# Shaping a minibinder for cell adhesion molecule 3

A methionine lies on a strand of the target, the Ig-like C2-type domain of human cell adhesion molecule 3, just beyond a loop with two consecutive prolines. A 94-residue minibinder lays its own strands across this patch. All structures and binding changes described here are computed predictions, not experimental observations.

Target sequence: PTAMIRPDPPHPREGQKLLLHCEGRGNPVPQQYLWEKEGSVPPLKMTQESALIFPFLNKSDSGTYGCTATSNMGSYKAYYTLN

Starting binder: DIVLDLLKDDPDVLEIVEDKEEGLYYIYYKNGILLIQVSKDKKGRYSVAFADYKIDPKTKKGKNEDIRVINNLSEKELKKKIKKAIKRFKKLIN

Co-folded model of the target and the binder:
């Protein structure tokens, strides 16, 4: 199945609130999500919520983010580069 | 605290970082981080999620090797699953 990270708003700007939604097409609803940022250790969070929230976007938030979503039926992974 | 009690005597643990609001533990080992998240439903049944995060000792880059969730656990079953996950993780990073 196809997976993606959907930004909301779709064209994020510095100083805005941003949600990154970890979405998969046509599969069982994931129970768990792992969020990572490339080049950073540890993973950002593990959560049952499908979105990663940035309350106030900063220049330092730039980078490539990954989500891994899992259920008892399988998992999917998606990436998004925030500029 | 079930997770902390199970880990208090583990000599290989370097640090534990806790997000109490989320029930999430980052358990730091030399070459990896085991993530454990515990939740309880309104009927008193436990769920636990694990993420096995291996760190390459040379490059210091991390990689998630596995993520999994187990539902409908009693407290006794939860303890067993956490013990097993720790044992599995320590083998993975060694």

Each design changes the parent sequence, meaning the best binder so far, and only designs predicted to be advantageous replace it. Residues belong to the binder unless marked as the target's.

## Y to W at position 26, L to I at position 35

Problem: What do a larger ring on strand 2 and a beta-branched side chain on strand 3 do together?

Solution: The pair is predicted to be advantageous and is carried forward. Y26 touches target P42 and hydrogen-bonds to the backbone of target L44, whereas W26 rests on target P43 and K45. I35 keeps leucine's contact with target M46 but loses target P43. The broader ring may suit the loop, but neither change is tested alone.

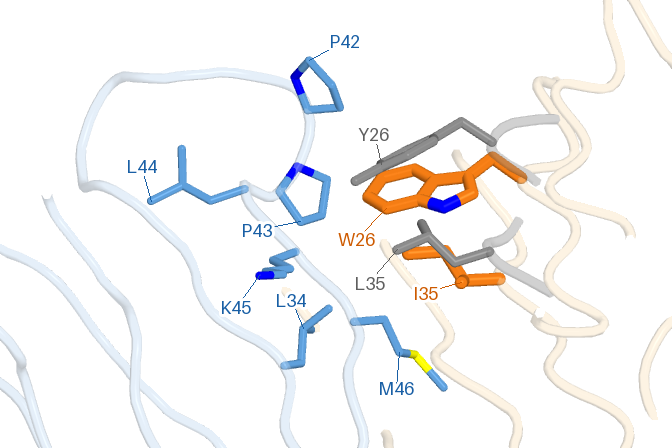
Y to W at position 26 and L to I at position 35, with old side chains gray, new ones orange and target residues, including P43, K45 and M46, blue. These views use one predicted model apiece and draw its polar contacts as dashes; the description keeps to bonds found in a majority of the models.

## N to Y at position 64

Problem: How does an aromatic ring fare on strand 5?

Solution: It is predicted to be severely damaging. N64 lies against target L34, but with tyrosine the binder cannot be placed reliably. The ring may be too bulky.

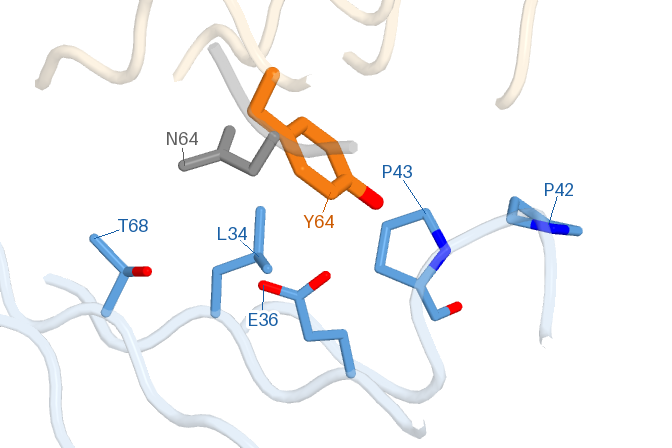
N to Y at position 64, near target L34, E36 and T68.

## N to D at position 64

Problem: What if the same amide becomes an acid?

Solution: This change is predicted to be damaging. D64 still touches target L34 and forms a salt bridge with target K77, but it also approaches the negative target E36. Repulsion plausibly outweighs the new attraction.

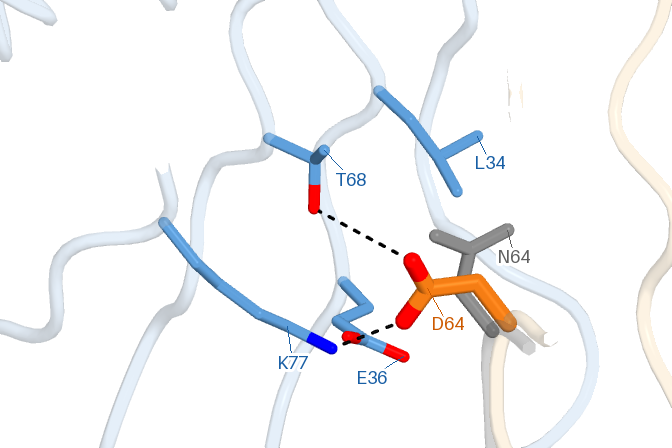
N to D at position 64, near target L34, E36 and K77.

## G to L at position 62

Problem: What follows when this strand 5 glycine gains a side chain?

Solution: The predicted effect is highly damaging. G62 only grazes target E36 and V41, and the leucine design has no dependable binding arrangement. The position may need glycine's small size or backbone freedom.

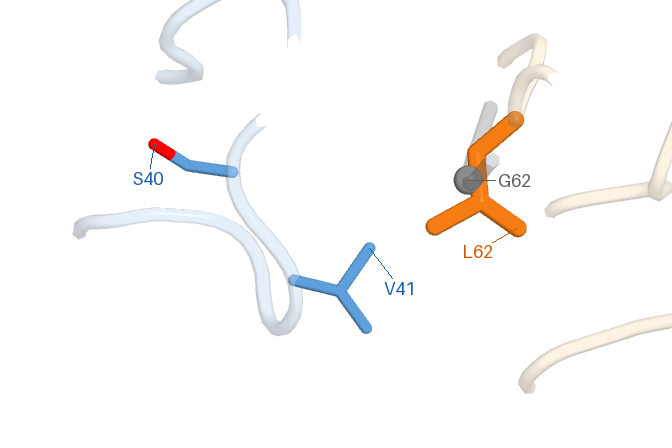
G to L at position 62, with target S40 and V41.

## I to F at position 35

Problem: How does a larger hydrophobic residue do on strand 3?

Solution: Phenylalanine is predicted to be very damaging. I35 sits against target M46, while F35 leaves the docking uncertain, perhaps because a rigid ring crowds the methionine.

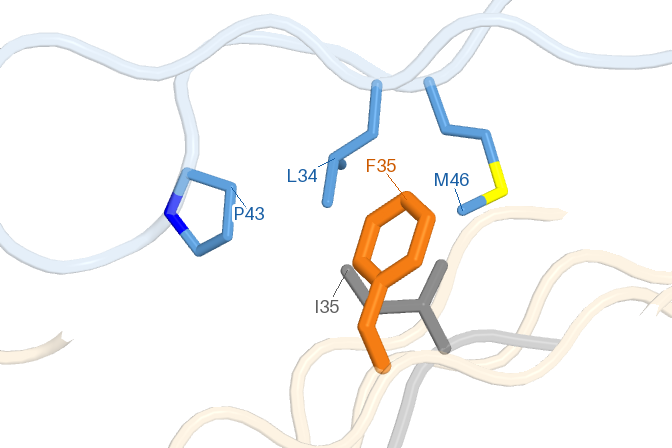
I to F at position 35, beside target L34, P43 and M46.

## V to R at position 69

Problem: What does a long, charged side chain do on strand 5?

Solution: Arginine is predicted to be advantageous and enters the parent sequence. V69 reaches only target Q31. R69 keeps that contact, adds target Q48 and hydrogen-bonds to target Q32. Its length and hydrogen-bond donors seem suited to this glutamine cluster. Elsewhere, I35, A51 and Y53 regain contact with target P43, L34 and V41, respectively.

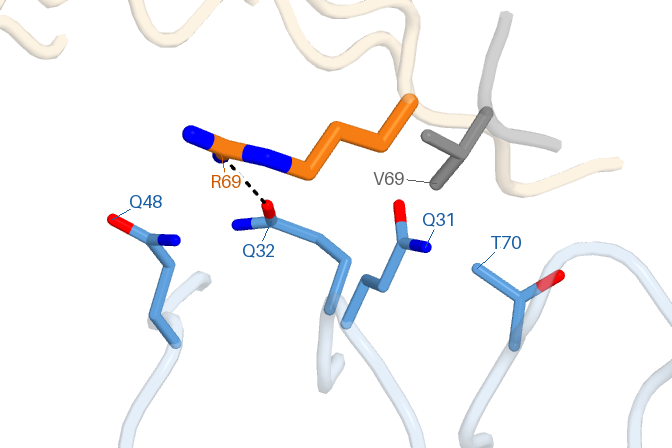
V to R at position 69, with target Q31, Q32 and Q48.

## Y to L at position 53

Problem: What happens when this strand 4 aromatic becomes aliphatic?

Solution: The design suffers a strongly damaging predicted effect. Y53 spans target V41 and P43, but L53 reaches only the proline, and I55 also loses target V41. Leucine probably covers too little of the loop.

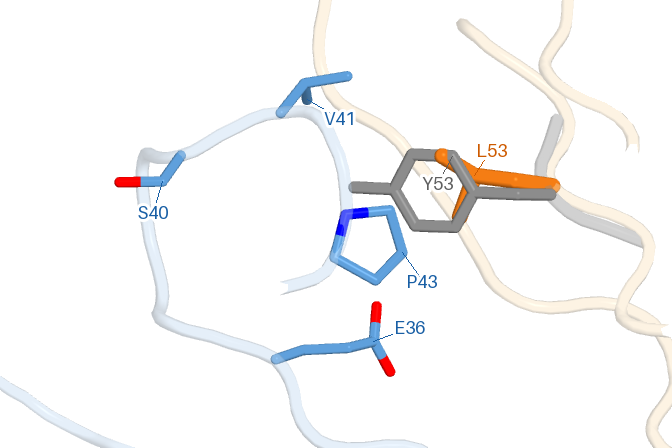
Y to L at position 53, near target E36, V41 and P43.

## Q to Y at position 37, A to L at position 51

Problem: How does the interface respond to larger residues on strands 3 and 4?

Solution: Together they are predicted to be severely damaging. In the parent sequence, Q37 hydrogen-bonds to target Q32 and A51 nestles against target L34 and M46. No trustworthy complex emerges afterward. Crowding is plausible, but either change could be responsible.

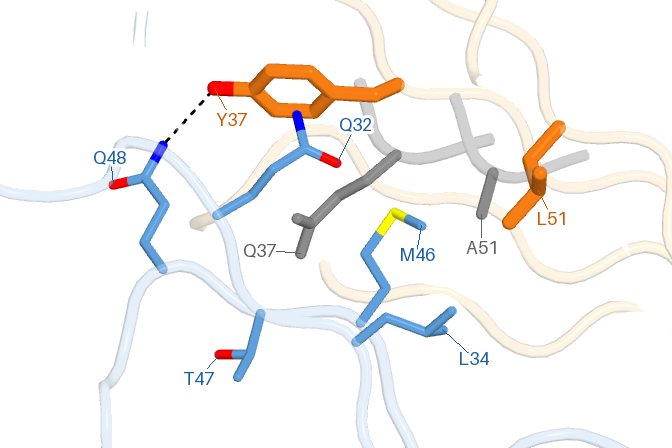
Q to Y at position 37 and A to L at position 51, with target Q32, L34 and M46.

## K to G at position 60

Problem: Does removing this strand 5 side chain matter?

Solution: The change is predicted to be tolerated, with essentially no difference, so the parent sequence stays. Lysine and glycine both merely brush target V41, suggesting that this side chain contributes little.

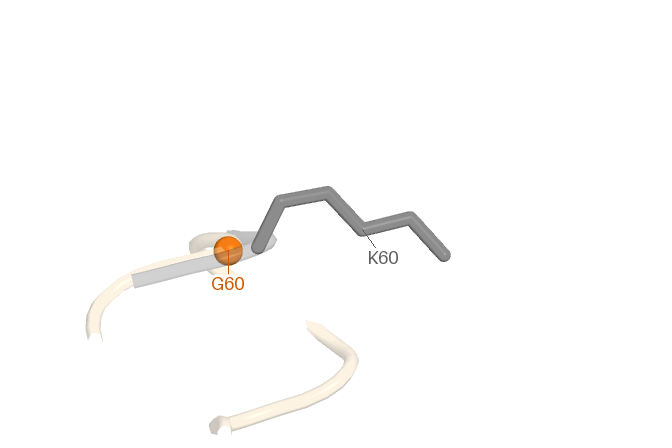
K to G at position 60, with no target residue close enough to draw.

## A to Y at position 51, N to W at position 64

Problem: What comes of adding aromatics to strands 4 and 5?

Solution: This combination is predicted to be highly damaging. A51 and N64 both touch target L34, and with the two rings the binder's placement becomes unreliable. Excess bulk would fit the earlier designs at both positions, though the two effects cannot be separated.

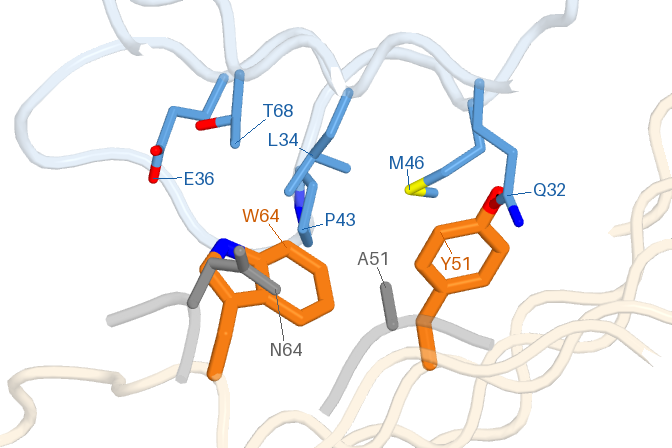
A to Y at position 51 and N to W at position 64, near target L34, E36 and M46.

## Q to H at position 37

Problem: How does histidine compare with glutamine on strand 3?

Solution: Histidine is predicted to be damaging. H37 preserves the hydrogen bond to target Q32 and adds contact with target Q48, so the contacts do not explain the decline.

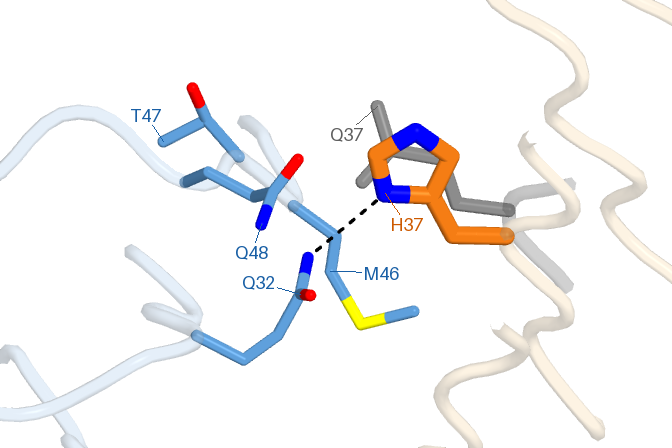
Q to H at position 37, beside target Q32, M46 and Q48.

## Y to M at position 53

Problem: What if a flexible chain replaces this strand 4 ring?

Solution: A very damaging result is predicted. Like leucine, M53 holds target P43 but loses target V41. I67 gains target M46 while losing its backbone hydrogen bond to target T70. Hydrophobicity alone seems insufficient at position 53.

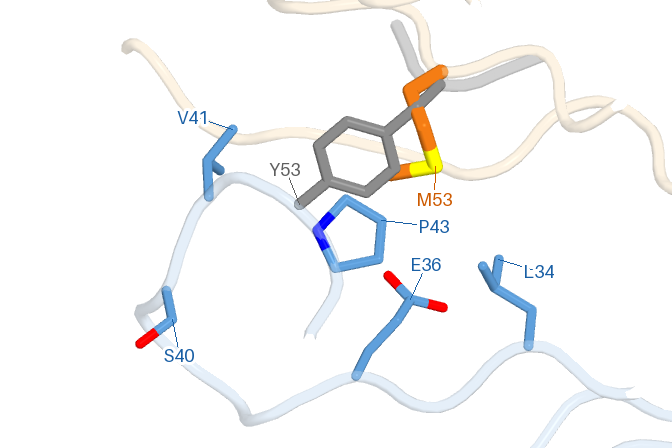
Y to M at position 53, with target E36, V41 and P43.

## N to I at position 64

Problem: How does a branched, nonpolar residue fare at this strand 5 position?

Solution: Isoleucine is predicted to be tolerated, about level with the parent sequence, and is not adopted here. It touches target L34 as asparagine does, presumably fitting because it is compact and uncharged. Meanwhile, A51 loses target L34 and I55 loses target V41.

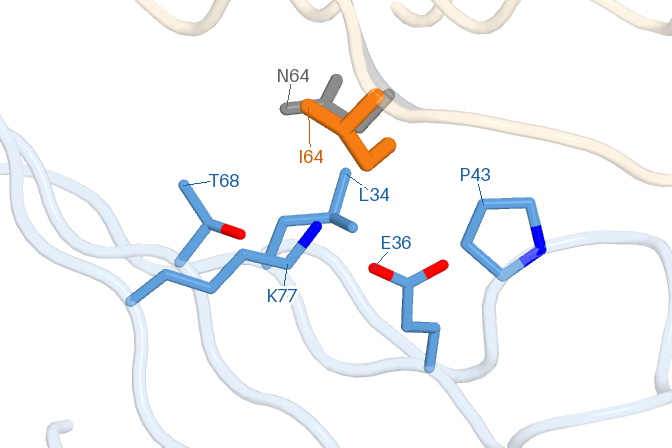
N to I at position 64, near target L34, E36 and T68.

## Y to W at position 53, N to I at position 64

Problem: What happens when that isoleucine accompanies a larger ring on strand 4?

Solution: The design is predicted to be advantageous, and both changes are kept. W53 retains tyrosine's contacts with target V41 and P43, adds target P42 and hydrogen-bonds to target E36. I64 stays against target L34. Since isoleucine alone is neutral, the gain probably comes from tryptophan, which offers both a broad face and an NH donor.

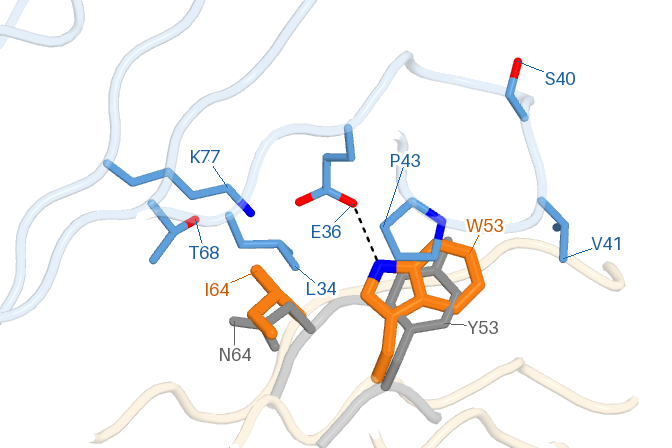
Y to W at position 53 and N to I at position 64, with target L34, E36, V41 and P43.

## K to R at position 60, N to G at position 71

Problem: What results from swapping one basic residue for another and removing an amide on strand 5?

Solution: Jointly, the changes are predicted to be damaging. R60, like lysine, hardly meets target V41, while G71 gives up asparagine's hydrogen bond to target Q31. That loss is the likelier cause, although no design isolates it.

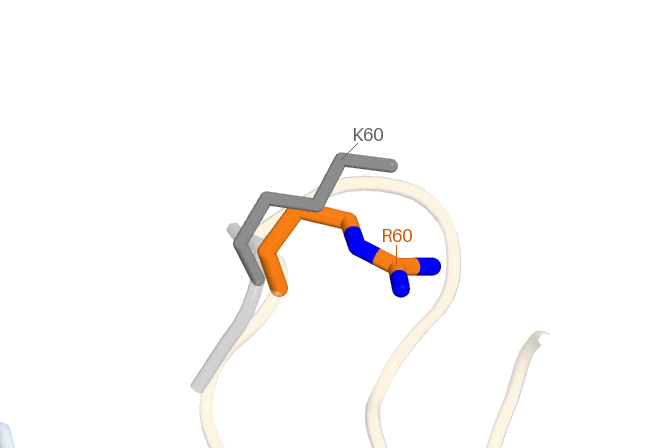
K to R at position 60, with no target residue near enough to show.

## R to T at position 69

Problem: How does a short polar residue compare with arginine on strand 5?

Solution: Threonine is predicted to be strongly damaging. T69 still touches target Q31 but loses target Q48 and the hydrogen bond to target Q32. Farther off, L24 loses target M46 and I35 loses target P43. As the comparison with valine also suggests, reach appears to matter.

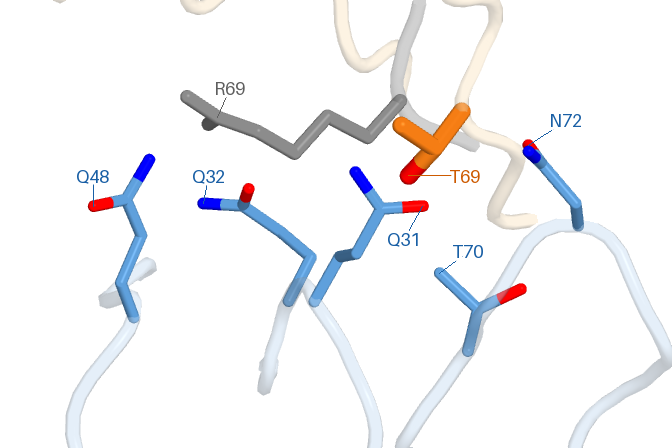
R to T at position 69, beside target Q31, Q32 and Q48.

## I to L at position 67

Problem: What does moving a branch point do on strand 5?

Solution: The change is predicted to be advantageous and joins the parent sequence. I67 contacts target Q32, Y33, L34 and T70. L67 keeps these and adds target M46, T68 and A69, although the backbone hydrogen bond to target T70 disappears. I64 also gains target E36. Leucine's shape seems to fill this surface more fully.

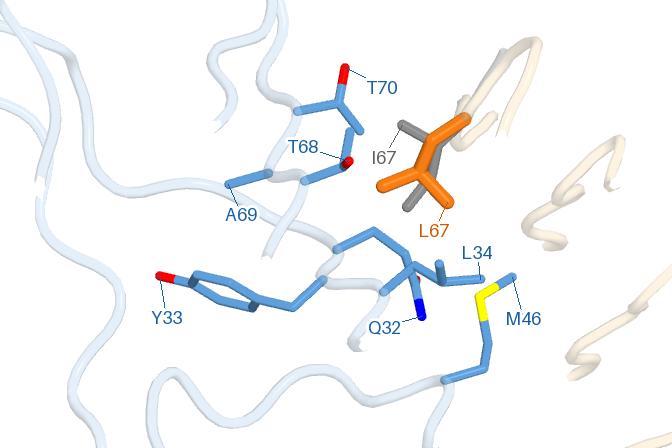
I to L at position 67, among target Q32, Y33, L34, M46 and T70.

## I to W at position 33, L to R at position 67

Problem: How do a large ring on strand 3 and a positive charge on strand 5 fare together?

Solution: The predicted outcome is severely damaging. I33 rests on target P42 and L67 on the strands around target L34, but the new design finds no convincing placement. Burying arginine's charge could be costly, as could tryptophan's bulk, and neither is tested alone.

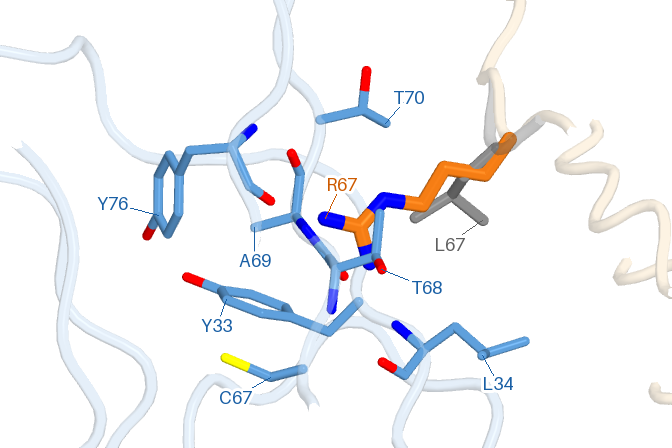
L to R at position 67, laid onto the earlier design's pose, near target Y33, L34 and T70.

## K to L at position 60, I to H at position 64

Problem: What if strand 5 loses a charge and gains a polar ring?

Solution: These changes are predicted to be highly damaging. Position 60 still only skims target V41. H64 keeps target L34 but trades target E36 for target T68, while A51 and L67 both lose target M46. Histidine is the likelier cause, since position 60 tolerates glycine and other designs with rings at position 64 fare poorly, but leucine may contribute.

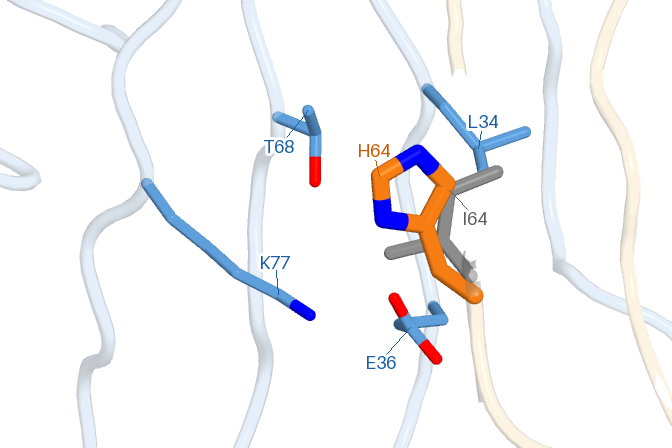
I to H at position 64, with target L34, E36, T68 and K77.

## The resulting binder

The best design overall is the one that introduces I to L at position 67. It also carries Y to W at position 26, L to I at position 35, Y to W at position 53, N to I at position 64 and V to R at position 69. Its predicted binding is far better than that of the starting binder, and its interface is modelled with confidence.

Final sequence: DIVLDLLKDDPDVLEIVEDKEEGLYWIYYKNGILIIQVSKDKKGRYSVAFADWKIDPKTKKGKIEDLRRINNLSEKELKKKIKKAIKRFKKLIN

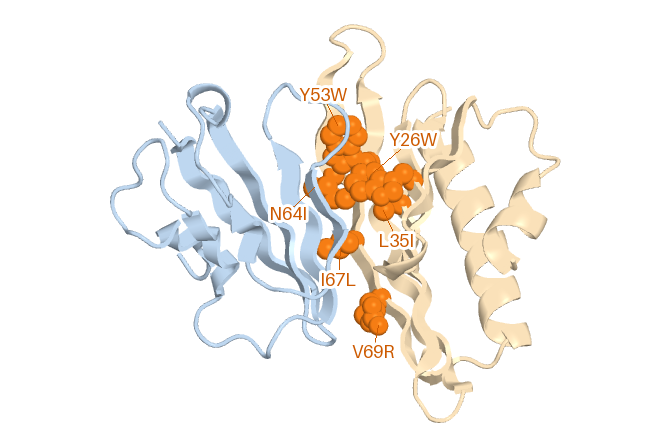
The whole final complex, with the target pale blue, the binder pale orange and side chains that differ from the start as orange spheres.

## What this target wants from a binder

The predictions favor broad aromatic cover for the target loop from V41 to P43. Tryptophan at position 53 spans it and hydrogen-bonds to target E36, while W26 and I33 add contact with the prolines.

Over target L34 and M46, they favor modestly sized nonpolar residues: leucine at position 67, supported by L24, I35 and A51. Position 64 accepts a compact, uncharged residue, either asparagine or isoleucine.

At target Q31 and Q32, they favor hydrogen-bonding side chains with enough reach: arginine at position 69, glutamine at position 37 and probably asparagine at position 71.

The predictions argue against leucine or methionine at position 53, short residues at position 69, an acid or ring at position 64, phenylalanine at position 35, histidine at position 37 and leucine in place of G62. Bulk at positions 33 and 51 and charge at position 67 also look unfavorable, though that evidence comes only from paired changes.